Mutating a minibinder against a bacterial polymer-forming cytoskeletal protein

The target, a bacterial polymer-forming cytoskeletal protein or one domain of it: MILIRPTRQTNRPPMSDSSYIGIDLKLTGVFHAPGQTVVIAGRFEGEMTAGSVEITKGAVFEGLVRATEMDIAGRFNGVLETDHLNISEQAVVAGEMVAHALSVDAGADISGTVRRKPDQTSSSSS

The starting minibinder, 65 residues long: MKKIEPEMEIFQLGEGPFSLKQLLKLLDYYKKKFEESDEDEKEVEEIINKNGSKIFVKIKLRKVN

A model of the two together, with the target as the first chain:
């Protein structure tokens, strides 16, 4: 089907609004949503730029993500780059992870490459 | 009422920002129309031009038991 649309309305929602990718939704592709909060409860495959990304329990993210903050409680496979990364105990994360500050709960399943940017004082661990 | 399984593909050419929330609202619009229809599957394609970027949107909807 070819859908012809003459114009797209210009809307400017508040930047504090979050976008929710629901449990039944499979979203794929490449998009840039800087400064936006994205909560993923369904499936995403592709490339995403956002302000904050939360991958909830049961969710699946495959591909590349760049964000300021990330929280992963579901499954991630691919490449991520963020300032602050938190990985919950139920998470399954694979691939390449680059973060300025990294917090990983005991029990998380992590495989692949994990790199931290220059040292910040993270708790008393050495 | 049958459960609807939506898939949405977004492909952006260019670096212009766009509203993901508005694309999700577009998805909801087509989901509601599809729910009211007798169709078991539907595919919709749209091209959105904004801020020098092109956004290709493909929505696939399927009713499951």
């Amino acid at each position: 089907m070819i859908l012809i649309r003459p114009t797209r309305q210009t809307n400017r929602p508040p930047m504090s609004d979050s976008s929710y990718i629901g449990i039944d939704l499979k979203l794929t592709g490449v998009f840039h949503a800087p400064g936006q909060t994205v909560v993923i409860a369904g499936r995403f495959e592709g490339e995403m730029t956002a302000g904050s990304v939360e991958i909830t329990k049961g969710a699946v993210f495959e591909g590349l993500v760049r964000a300021t903050e990330m929280d992963i409680a579901g499954r991630f496979n691919g490449v991520l780059e963020t300032d602050h990364l938190n990985i919950s105990e139920q998470a399954v994360v694979a691939g390449e992870m680059v973060a300025h500050a990294l917090s990983v709960d005991a029990g998380a399943d992590i495989s692949g490459t994990v790199r931290r940017k220059p040292d910040q004082t993270s708790s008393s661990s050495s | 009422m049958k459960k609807i399984e939506p898939e949405m593909e977004i492909f952006q050419l260019g670096e212009g920002p766009f509203s993901l929330k508005q694309l999700l609202k577009l998805l909801d619009y087509y989901k509601k129309k599809f729910e009211e229809s007798d169709e078991d599957e539907k595919e919709v394609e749209e091209i959105i031009n904004k801020n020098g970027s092109k956004i290709f949107v493909k929505i696939k909807l399927r009713k499951v038991n």

Every structure and binding effect described here was computed, and none of the binders was made or assayed.

The site combined an exposed strand edge with a hydrophobic surface. The binder's first strand formed backbone hydrogen bonds with target Lys26, Thr28 and Val30, and its Lys3 made a salt bridge with target Asp24. Its first helix lay across target Ser19, Leu25, Phe31 and Val38, while the preceding loop reached target Phe31 and Gln36.

All mutations were in the binder. Each mutant was built from and compared with the template, meaning the best design up to that point.

Mutant 1. Changing glutamate 9 to arginine, proline 17 to isoleucine and aspartate 28 to glutamate gave a design that ranked worse. Glu9, on the first strand, had only grazed target Thr28, and neither Pro17 in the loop nor Asp28 in the helix had a lasting contact. The mutant could not be placed reliably, and the old contacts did not explain why.

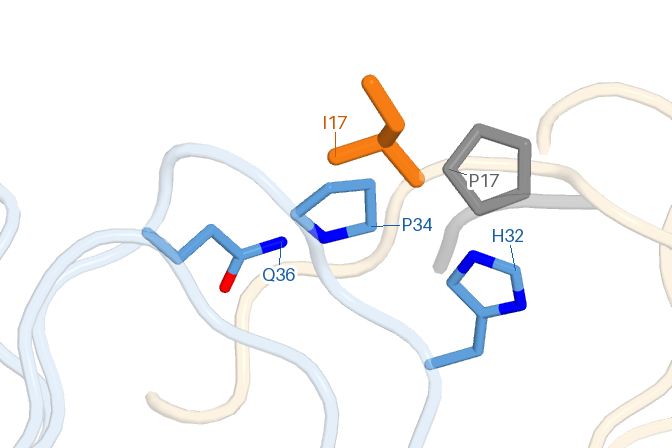
Proline 17 to isoleucine near target His32, Pro34 and Gln36, with the old side chain in gray, the new one in orange and target residues in blue. Here and below, any dashes link polar atoms that lie close in one sampled model; the text goes by what most predictions agree on, which may be fewer bonds.

Mutant 2. Methionine 8 to phenylalanine, phenylalanine 18 to leucine and lysine 50 to asparagine together were predicted to weaken binding. Met8 had paired with the backbone of target Lys26 and Thr28 and rested against target Leu27, while Phe18 had covered target Phe31. Lys50, on the second strand, had no regular partner. No dependable binding mode emerged, perhaps because two hydrophobic contacts were reshaped at once.

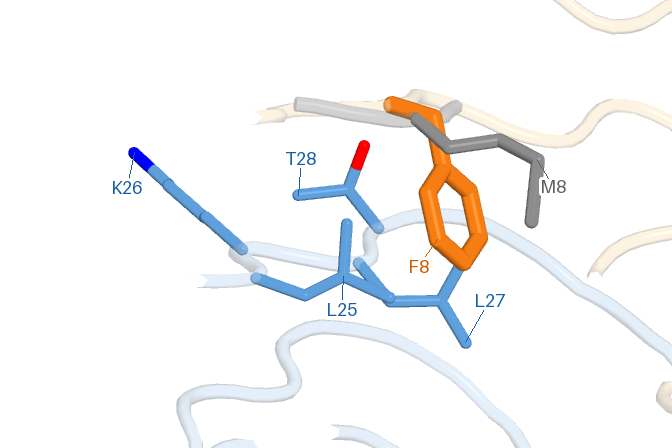
Methionine 8 to phenylalanine, superimposed on the earlier pose, with target Leu25 through Thr28.

Mutant 3. With proline 6 to glutamate, glutamate 9 to arginine and phenylalanine 18 to aspartate, the design ranked better and became the template. Glu6 kept proline's contacts with target Leu25 and Lys26 and added a backbone hydrogen bond to target Asp24, plausibly using the amide hydrogen that proline lacks. Arg9 settled against target Thr28. In exchange, Asp18 left target Phe31 and only brushed target Gln36, and the strand lost contacts from Ile10 to target Leu27 and Val30 and from Phe11 to target Val30. No single mutation could be credited.

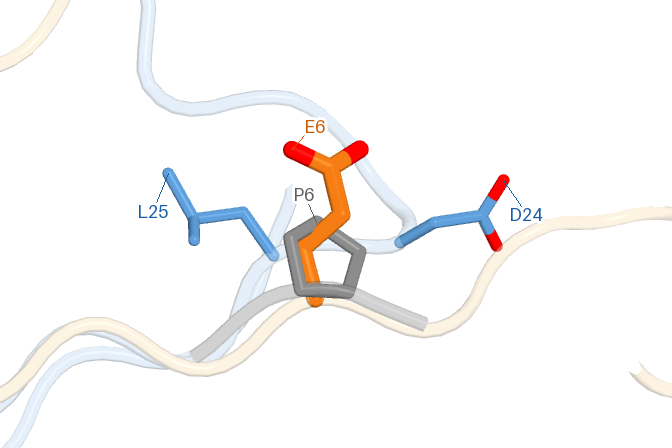
Proline 6 to glutamate beside target Asp24 and Leu25.

Mutant 4. Glutamate 6 to alanine, arginine 9 to glutamate and glutamine 12 to methionine produced a far worse ranking. Glu6 and Arg9 had held the strand against target Leu25 and Thr28, whereas Gln12 had only skimmed target Val30. The new contacts were uncertain. Alanine can make the same backbone bonds as glutamate, so the cause may have lain in the side chains.

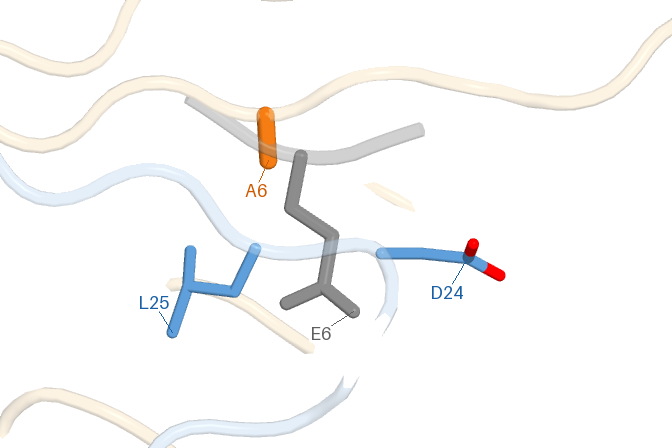
Glutamate 6 to alanine beside target Asp24 and Leu25.

Mutant 5. A binder carrying isoleucine 10 to valine, leucine 20 to tryptophan and lysine 21 to threonine was predicted to bind far more weakly. Ile10 had leaned on target Phe31, Leu20 had nestled among target Ser19, Phe31, Val38 and Met48, and Lys21 had reached target Ser16 and Asp17. No convincing complex formed in the model. Tryptophan may have been too large for the space that leucine filled.

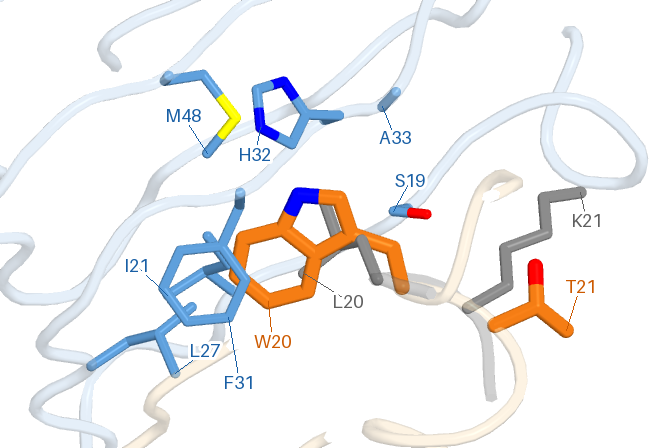
Leucine 20 to tryptophan and lysine 21 to threonine, superimposed on the earlier pose, near target Ser19, Phe31 and Met48.

Mutant 6. The combination of glutamate 7 to glutamine, serine 19 to arginine and lysine 21 to serine ranked far worse. Glu7 had lain against target Lys26 and Lys21 against target Asp17, while binder Ser19, in the loop, had hardly met target His32. The mutant's position was unresolved. Removing two charges from beside oppositely charged target residues was one possible cause.

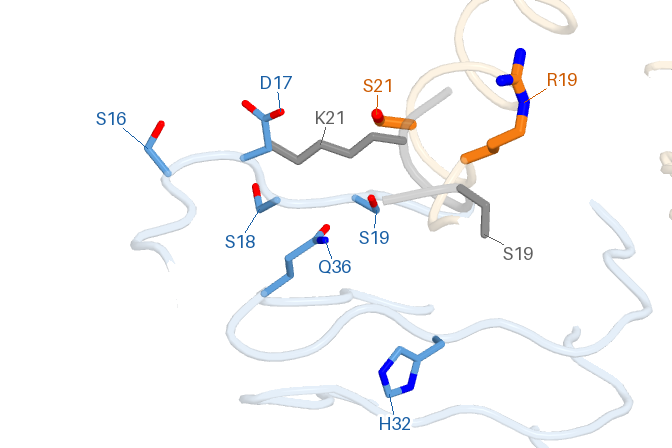
Lysine 21 to serine and serine 19 to arginine, with target Ser16 through Ser19, His32 and Gln36.

Mutant 7. Methionine 8 to phenylalanine, on its own, was predicted to weaken binding greatly. Met8 had sat in the middle of the paired strand, its side chain against target Leu27, and the replacement left no reliable pose. A rigid ring probably could not fit where flexible methionine had.

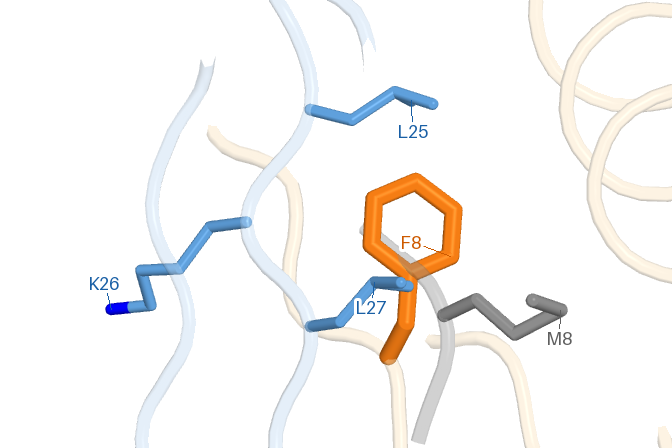
Methionine 8 to phenylalanine beside target Leu25, Lys26 and Leu27.

Mutant 8. After aspartate 18 to threonine, leucine 20 to tyrosine and leucine 23 to phenylalanine, the design ranked far worse. Both helix leucines had pressed on target Phe31, while Asp18 had been marginal. The new arrangement could not be established, but two added rings may have crowded the helix off the hydrophobic surface.

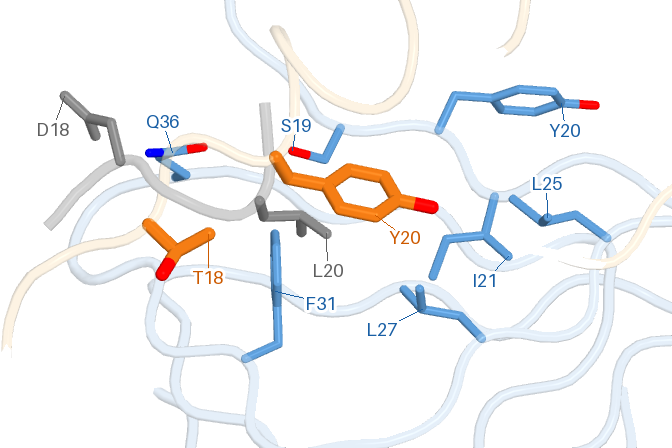
Leucine 20 to tyrosine and aspartate 18 to threonine near target Ser19, Phe31 and Gln36.

Mutant 9. The single mutation of methionine 8 to tyrosine ranked far worse. Methionine's backbone pairing and its contact with target Leu27 gave way to an uncertain placement. Tyrosine thus behaved like phenylalanine, strengthening the inference that this position had no room for an aromatic ring.

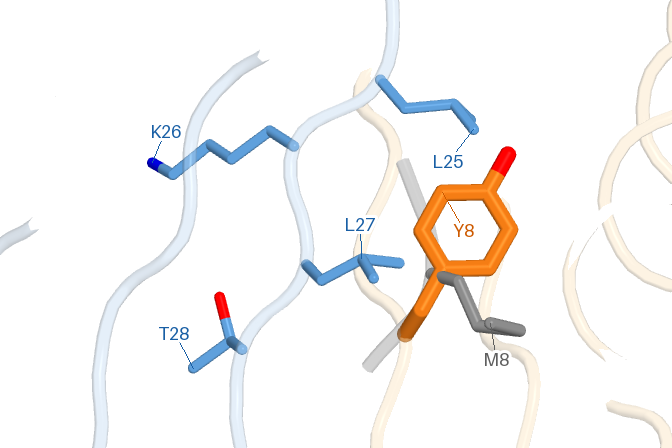
Methionine 8 to tyrosine beside target Leu25 through Thr28.

Mutant 10. Isoleucine 4 to valine, glutamate 6 to aspartate and leucine 27 to proline were predicted to make binding much weaker. Ile4 had only brushed target Asp24, but Glu6 and binder Leu27 had both rested on target Leu25. The mutant had no trustworthy pose. Proline tends to break helices and aspartate is a poor strand former, so either could have disturbed the binding face.

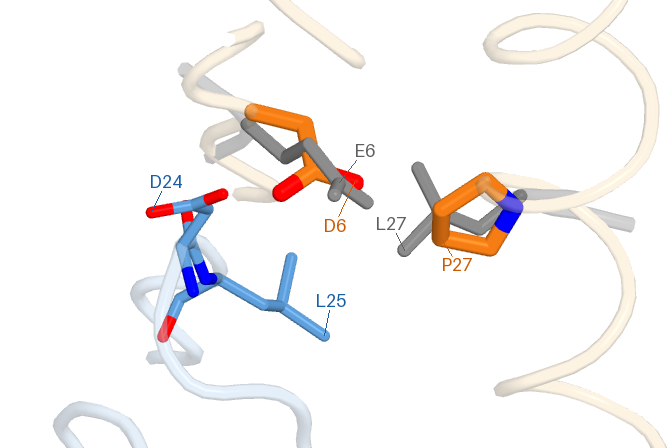
Glutamate 6 to aspartate and leucine 27 to proline, with target Asp24 and Leu25.

Mutant 11. Combining glutamate 7 to tryptophan, aspartate 18 to threonine and leucine 24 to glycine led to a far worse rank. The old residues had met target Lys26, Gln36 (faintly) and Ser19, respectively, and no new contacts could be assigned. Glycine removed a packing side chain and may also have loosened the helix, although its effect was not isolated.

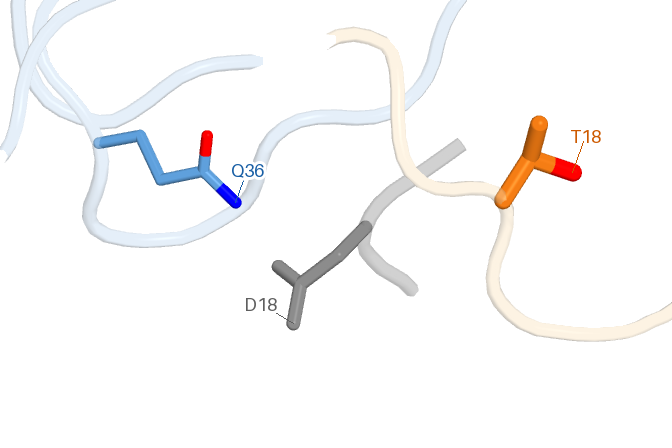
Aspartate 18 to threonine, superimposed on the earlier pose, near target Gln36.

Mutant 12. With methionine 1 to proline, proline 17 to isoleucine and aspartate 18 to leucine, the binder was predicted to bind more tightly, and it became the template. Position 1 had no stable contact before or after. Pro17 had skimmed target His32, Ala33, Pro34 and Gln36, whereas Ile17 skimmed only the histidine. Leu18 found no regular partner, and Lys21 lost its packing against target Asp17. These contacts did not account for the gain.

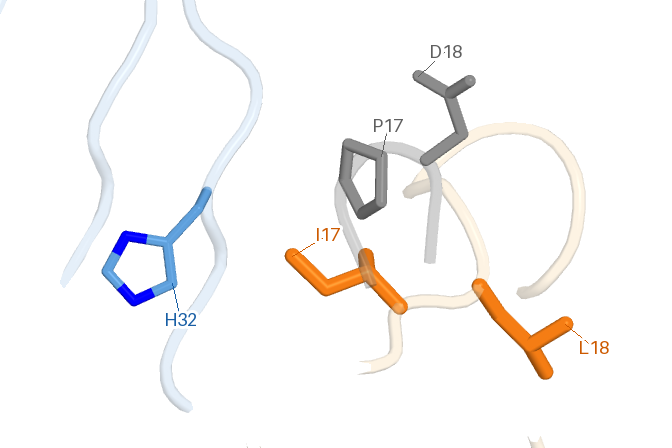
Proline 17 to isoleucine and aspartate 18 to leucine near target His32, with the old binder superimposed on the new pose.

Mutant 13. Lysine 3 to isoleucine, glutamate 6 to arginine and isoleucine 17 to serine ranked worse as a set. The salt bridge to target Asp24 passed from Lys3 to Arg6, which kept the backbone bonds but no longer lay against target Leu25. Ser17 met target His32, Met8 gained target Phe31, and Lys21 gained target Asp17 and Gln36. These additions apparently did not repay the losses at positions 3 and 6.

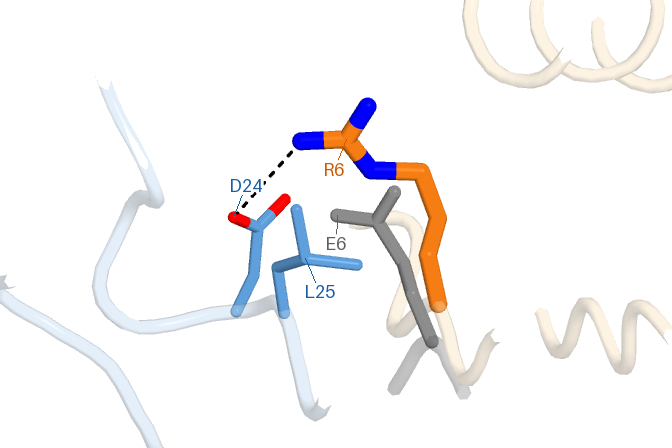
Glutamate 6 to arginine beside target Asp24 and Leu25.

Mutant 14. For glutamate 5 to proline, isoleucine 10 to lysine and leucine 27 to tyrosine, the prediction was much weaker binding. Glu5 had been peripheral, but Ile10 and binder Leu27 had covered target Phe31 and Leu25. No clear binding mode remained. A proline in the strand, a charge against a hydrophobic surface or a bulkier helix residue could each have been responsible.

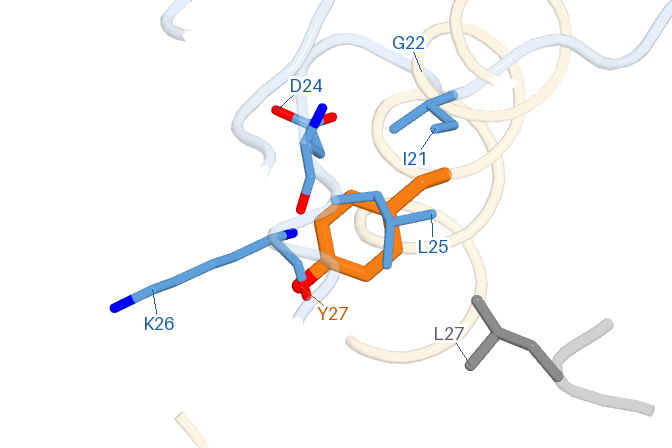
Leucine 27 to tyrosine, superimposed on the earlier pose, near target Ile21, Asp24 and Leu25.

Mutant 15. The design with glutamate 6 to glutamine, methionine 8 to valine and leucine 27 to phenylalanine ranked far worse. Gln6 and Val8 preserved the backbone pairing, Val8 and Phe27 each now touched both target Leu25 and Leu27, and binder Leu24 gained target Ser19. The visible loss was Lys3's packing and salt bridge with target Asp24, which may not explain so large a drop. More hydrophobic contact did not ensure tighter predicted binding.

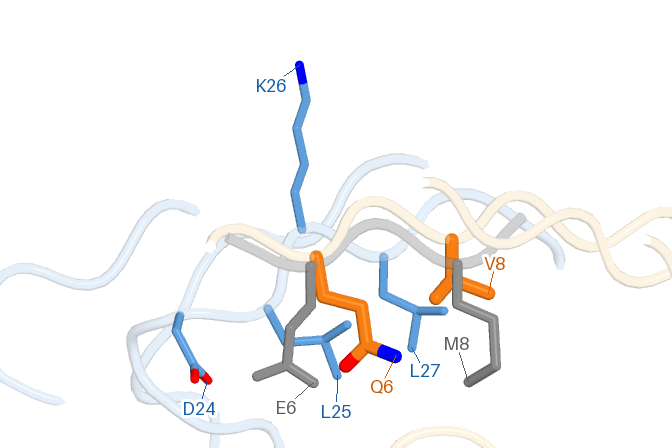
Methionine 8 to valine and glutamate 6 to glutamine along target Asp24 through Leu27.

Mutant 16. Glutamate 6 to alanine, arginine 9 to glutamate and leucine 20 to lysine yielded a binder predicted to bind far more weakly. Arg9 had touched target Thr28 but also sat near the like charge of target Lys26, and any relief from reversing that charge did not preserve a credible pose. Burying lysine among target Phe31, Val38 and Met48 was probably costly, though the other two mutations had also appeared in mutant 4.

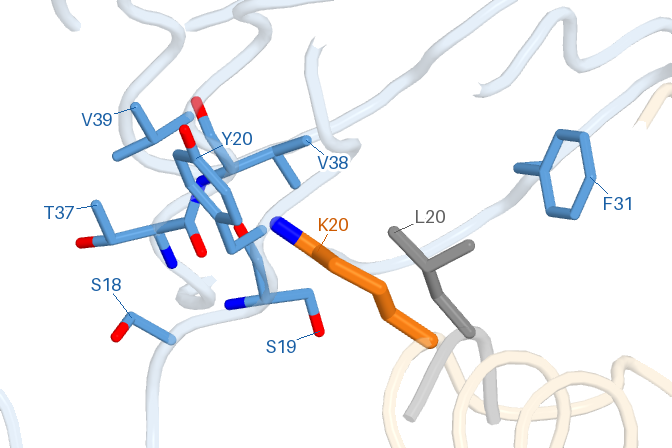
Leucine 20 to lysine, superimposed on the earlier pose, near target Ser19, Phe31 and Val38.

Mutant 17. Leucine 13 to glutamate, made alone, ranked better and was carried into the template. Neither side chain at this strand position made a lasting target contact, although Lys21 regained its packing against target Asp17. The benefit was presumably indirect, and the contacts did not reveal its mechanism.

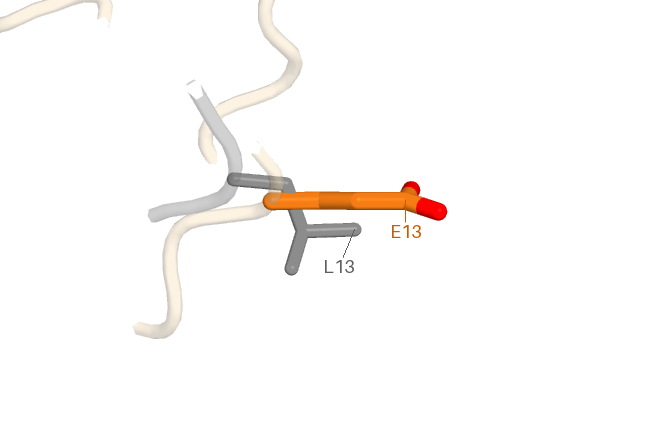
Leucine 13 to glutamate, with no target residue near enough to be drawn.

Mutant 18. Phenylalanine 11 to glutamate, leucine 18 to aspartate and lysine 60 to arginine were predicted to tighten binding, and all three joined the template. Unlike Leu18, Asp18 rested against target Pro34 and formed a hydrogen bond with target Gln36, while Ile17 lost contact with target His32. Position 11 and position 60, on the third strand, stayed out of the interface. The polar contact was a plausible contributor, but mutant 12 had improved while losing aspartate, so its value may have depended on its neighbors.

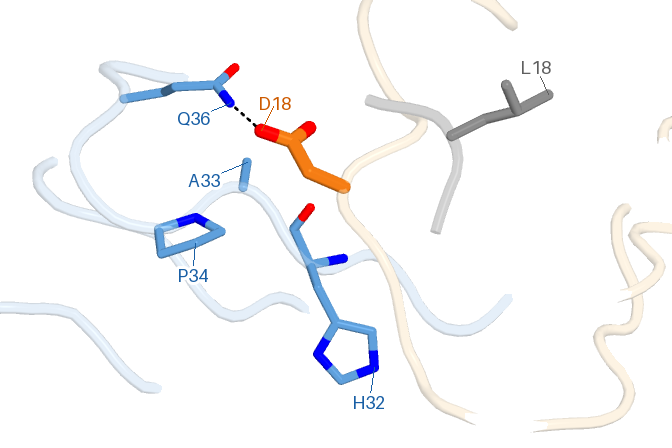
Leucine 18 to aspartate near target His32, Pro34 and Gln36, with the old binder superimposed on the new pose.

Mutant 19. Changing only leucine 27 to valine made the design rank far worse. Leucine had sat against target Leu25, which the shorter valine scarcely reached. Glu7 gained target Lys26, but Asp18, Leu20 and Leu23 lost target Pro34, Met48 and Phe31, respectively. The spread of these losses suggested that the helix and loop had shifted.

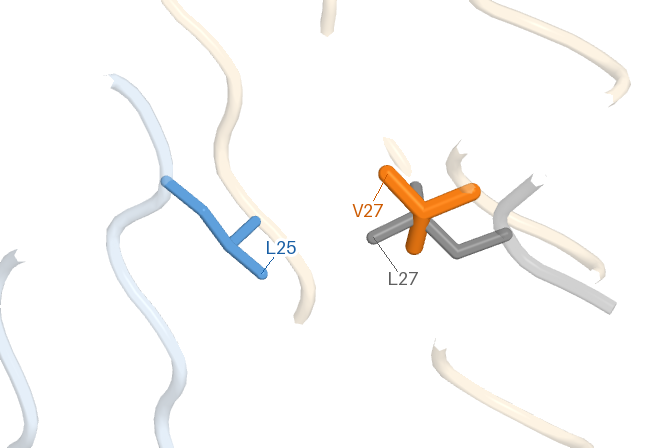
Leucine 27 to valine beside target Leu25.

The best design was mutant 18, which ranked far better than the starting binder and had a confidently predicted interface. It differed from the start by Pro1, Glu6, Arg9, Glu11, Glu13, Ile17, Asp18 and Arg60.

Its sequence: PKKIEEEMRIEQEGEGIDSLKQLLKLLDYYKKKFEESDEDEKEVEEIINKNGSKIFVKIRLRKVN

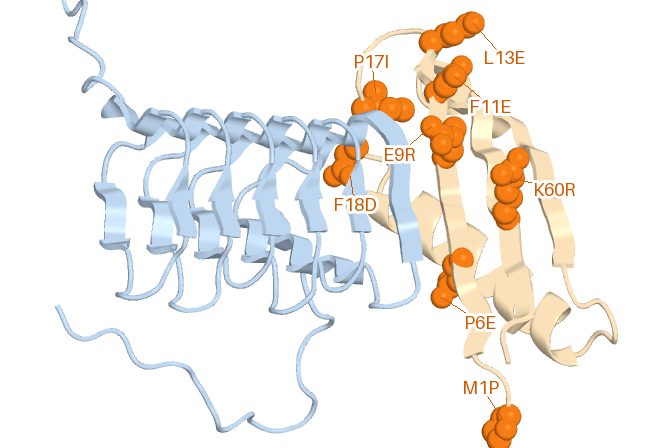
The final complex, with the target in pale blue, the binder in pale orange and the side chains that differ from the start as orange spheres.

For this target, the predictions favored a binder strand paired through positions 6, 8 and 10 with the backbone of target Asp24, Lys26 and Thr28. The clearest side-chain preference on that strand was flexible Met8 against target Leu27, where either aromatic replacement was very damaging alone. Glu6 on target Leu25, Arg9 on target Thr28 and hydrophobic Ile10 on target Phe31 were supported only by combined mutations.

On the helix, the predictions favored leucines at positions 20, 23, 24 and 27, covering target Ser19, Leu25, Phe31, Val38 and Met48, with Lys21 beside target Asp17. Only position 27 was varied alone, and even valine served poorly there. Every mutant that put a ring, a charge, glycine or proline in place of one of these leucines ranked far worse, making those the changes to avoid. The margins were more tolerant: the loop accepted a small polar residue toward target Gln36, and glutamate was preferred to leucine at position 13, outside the interface.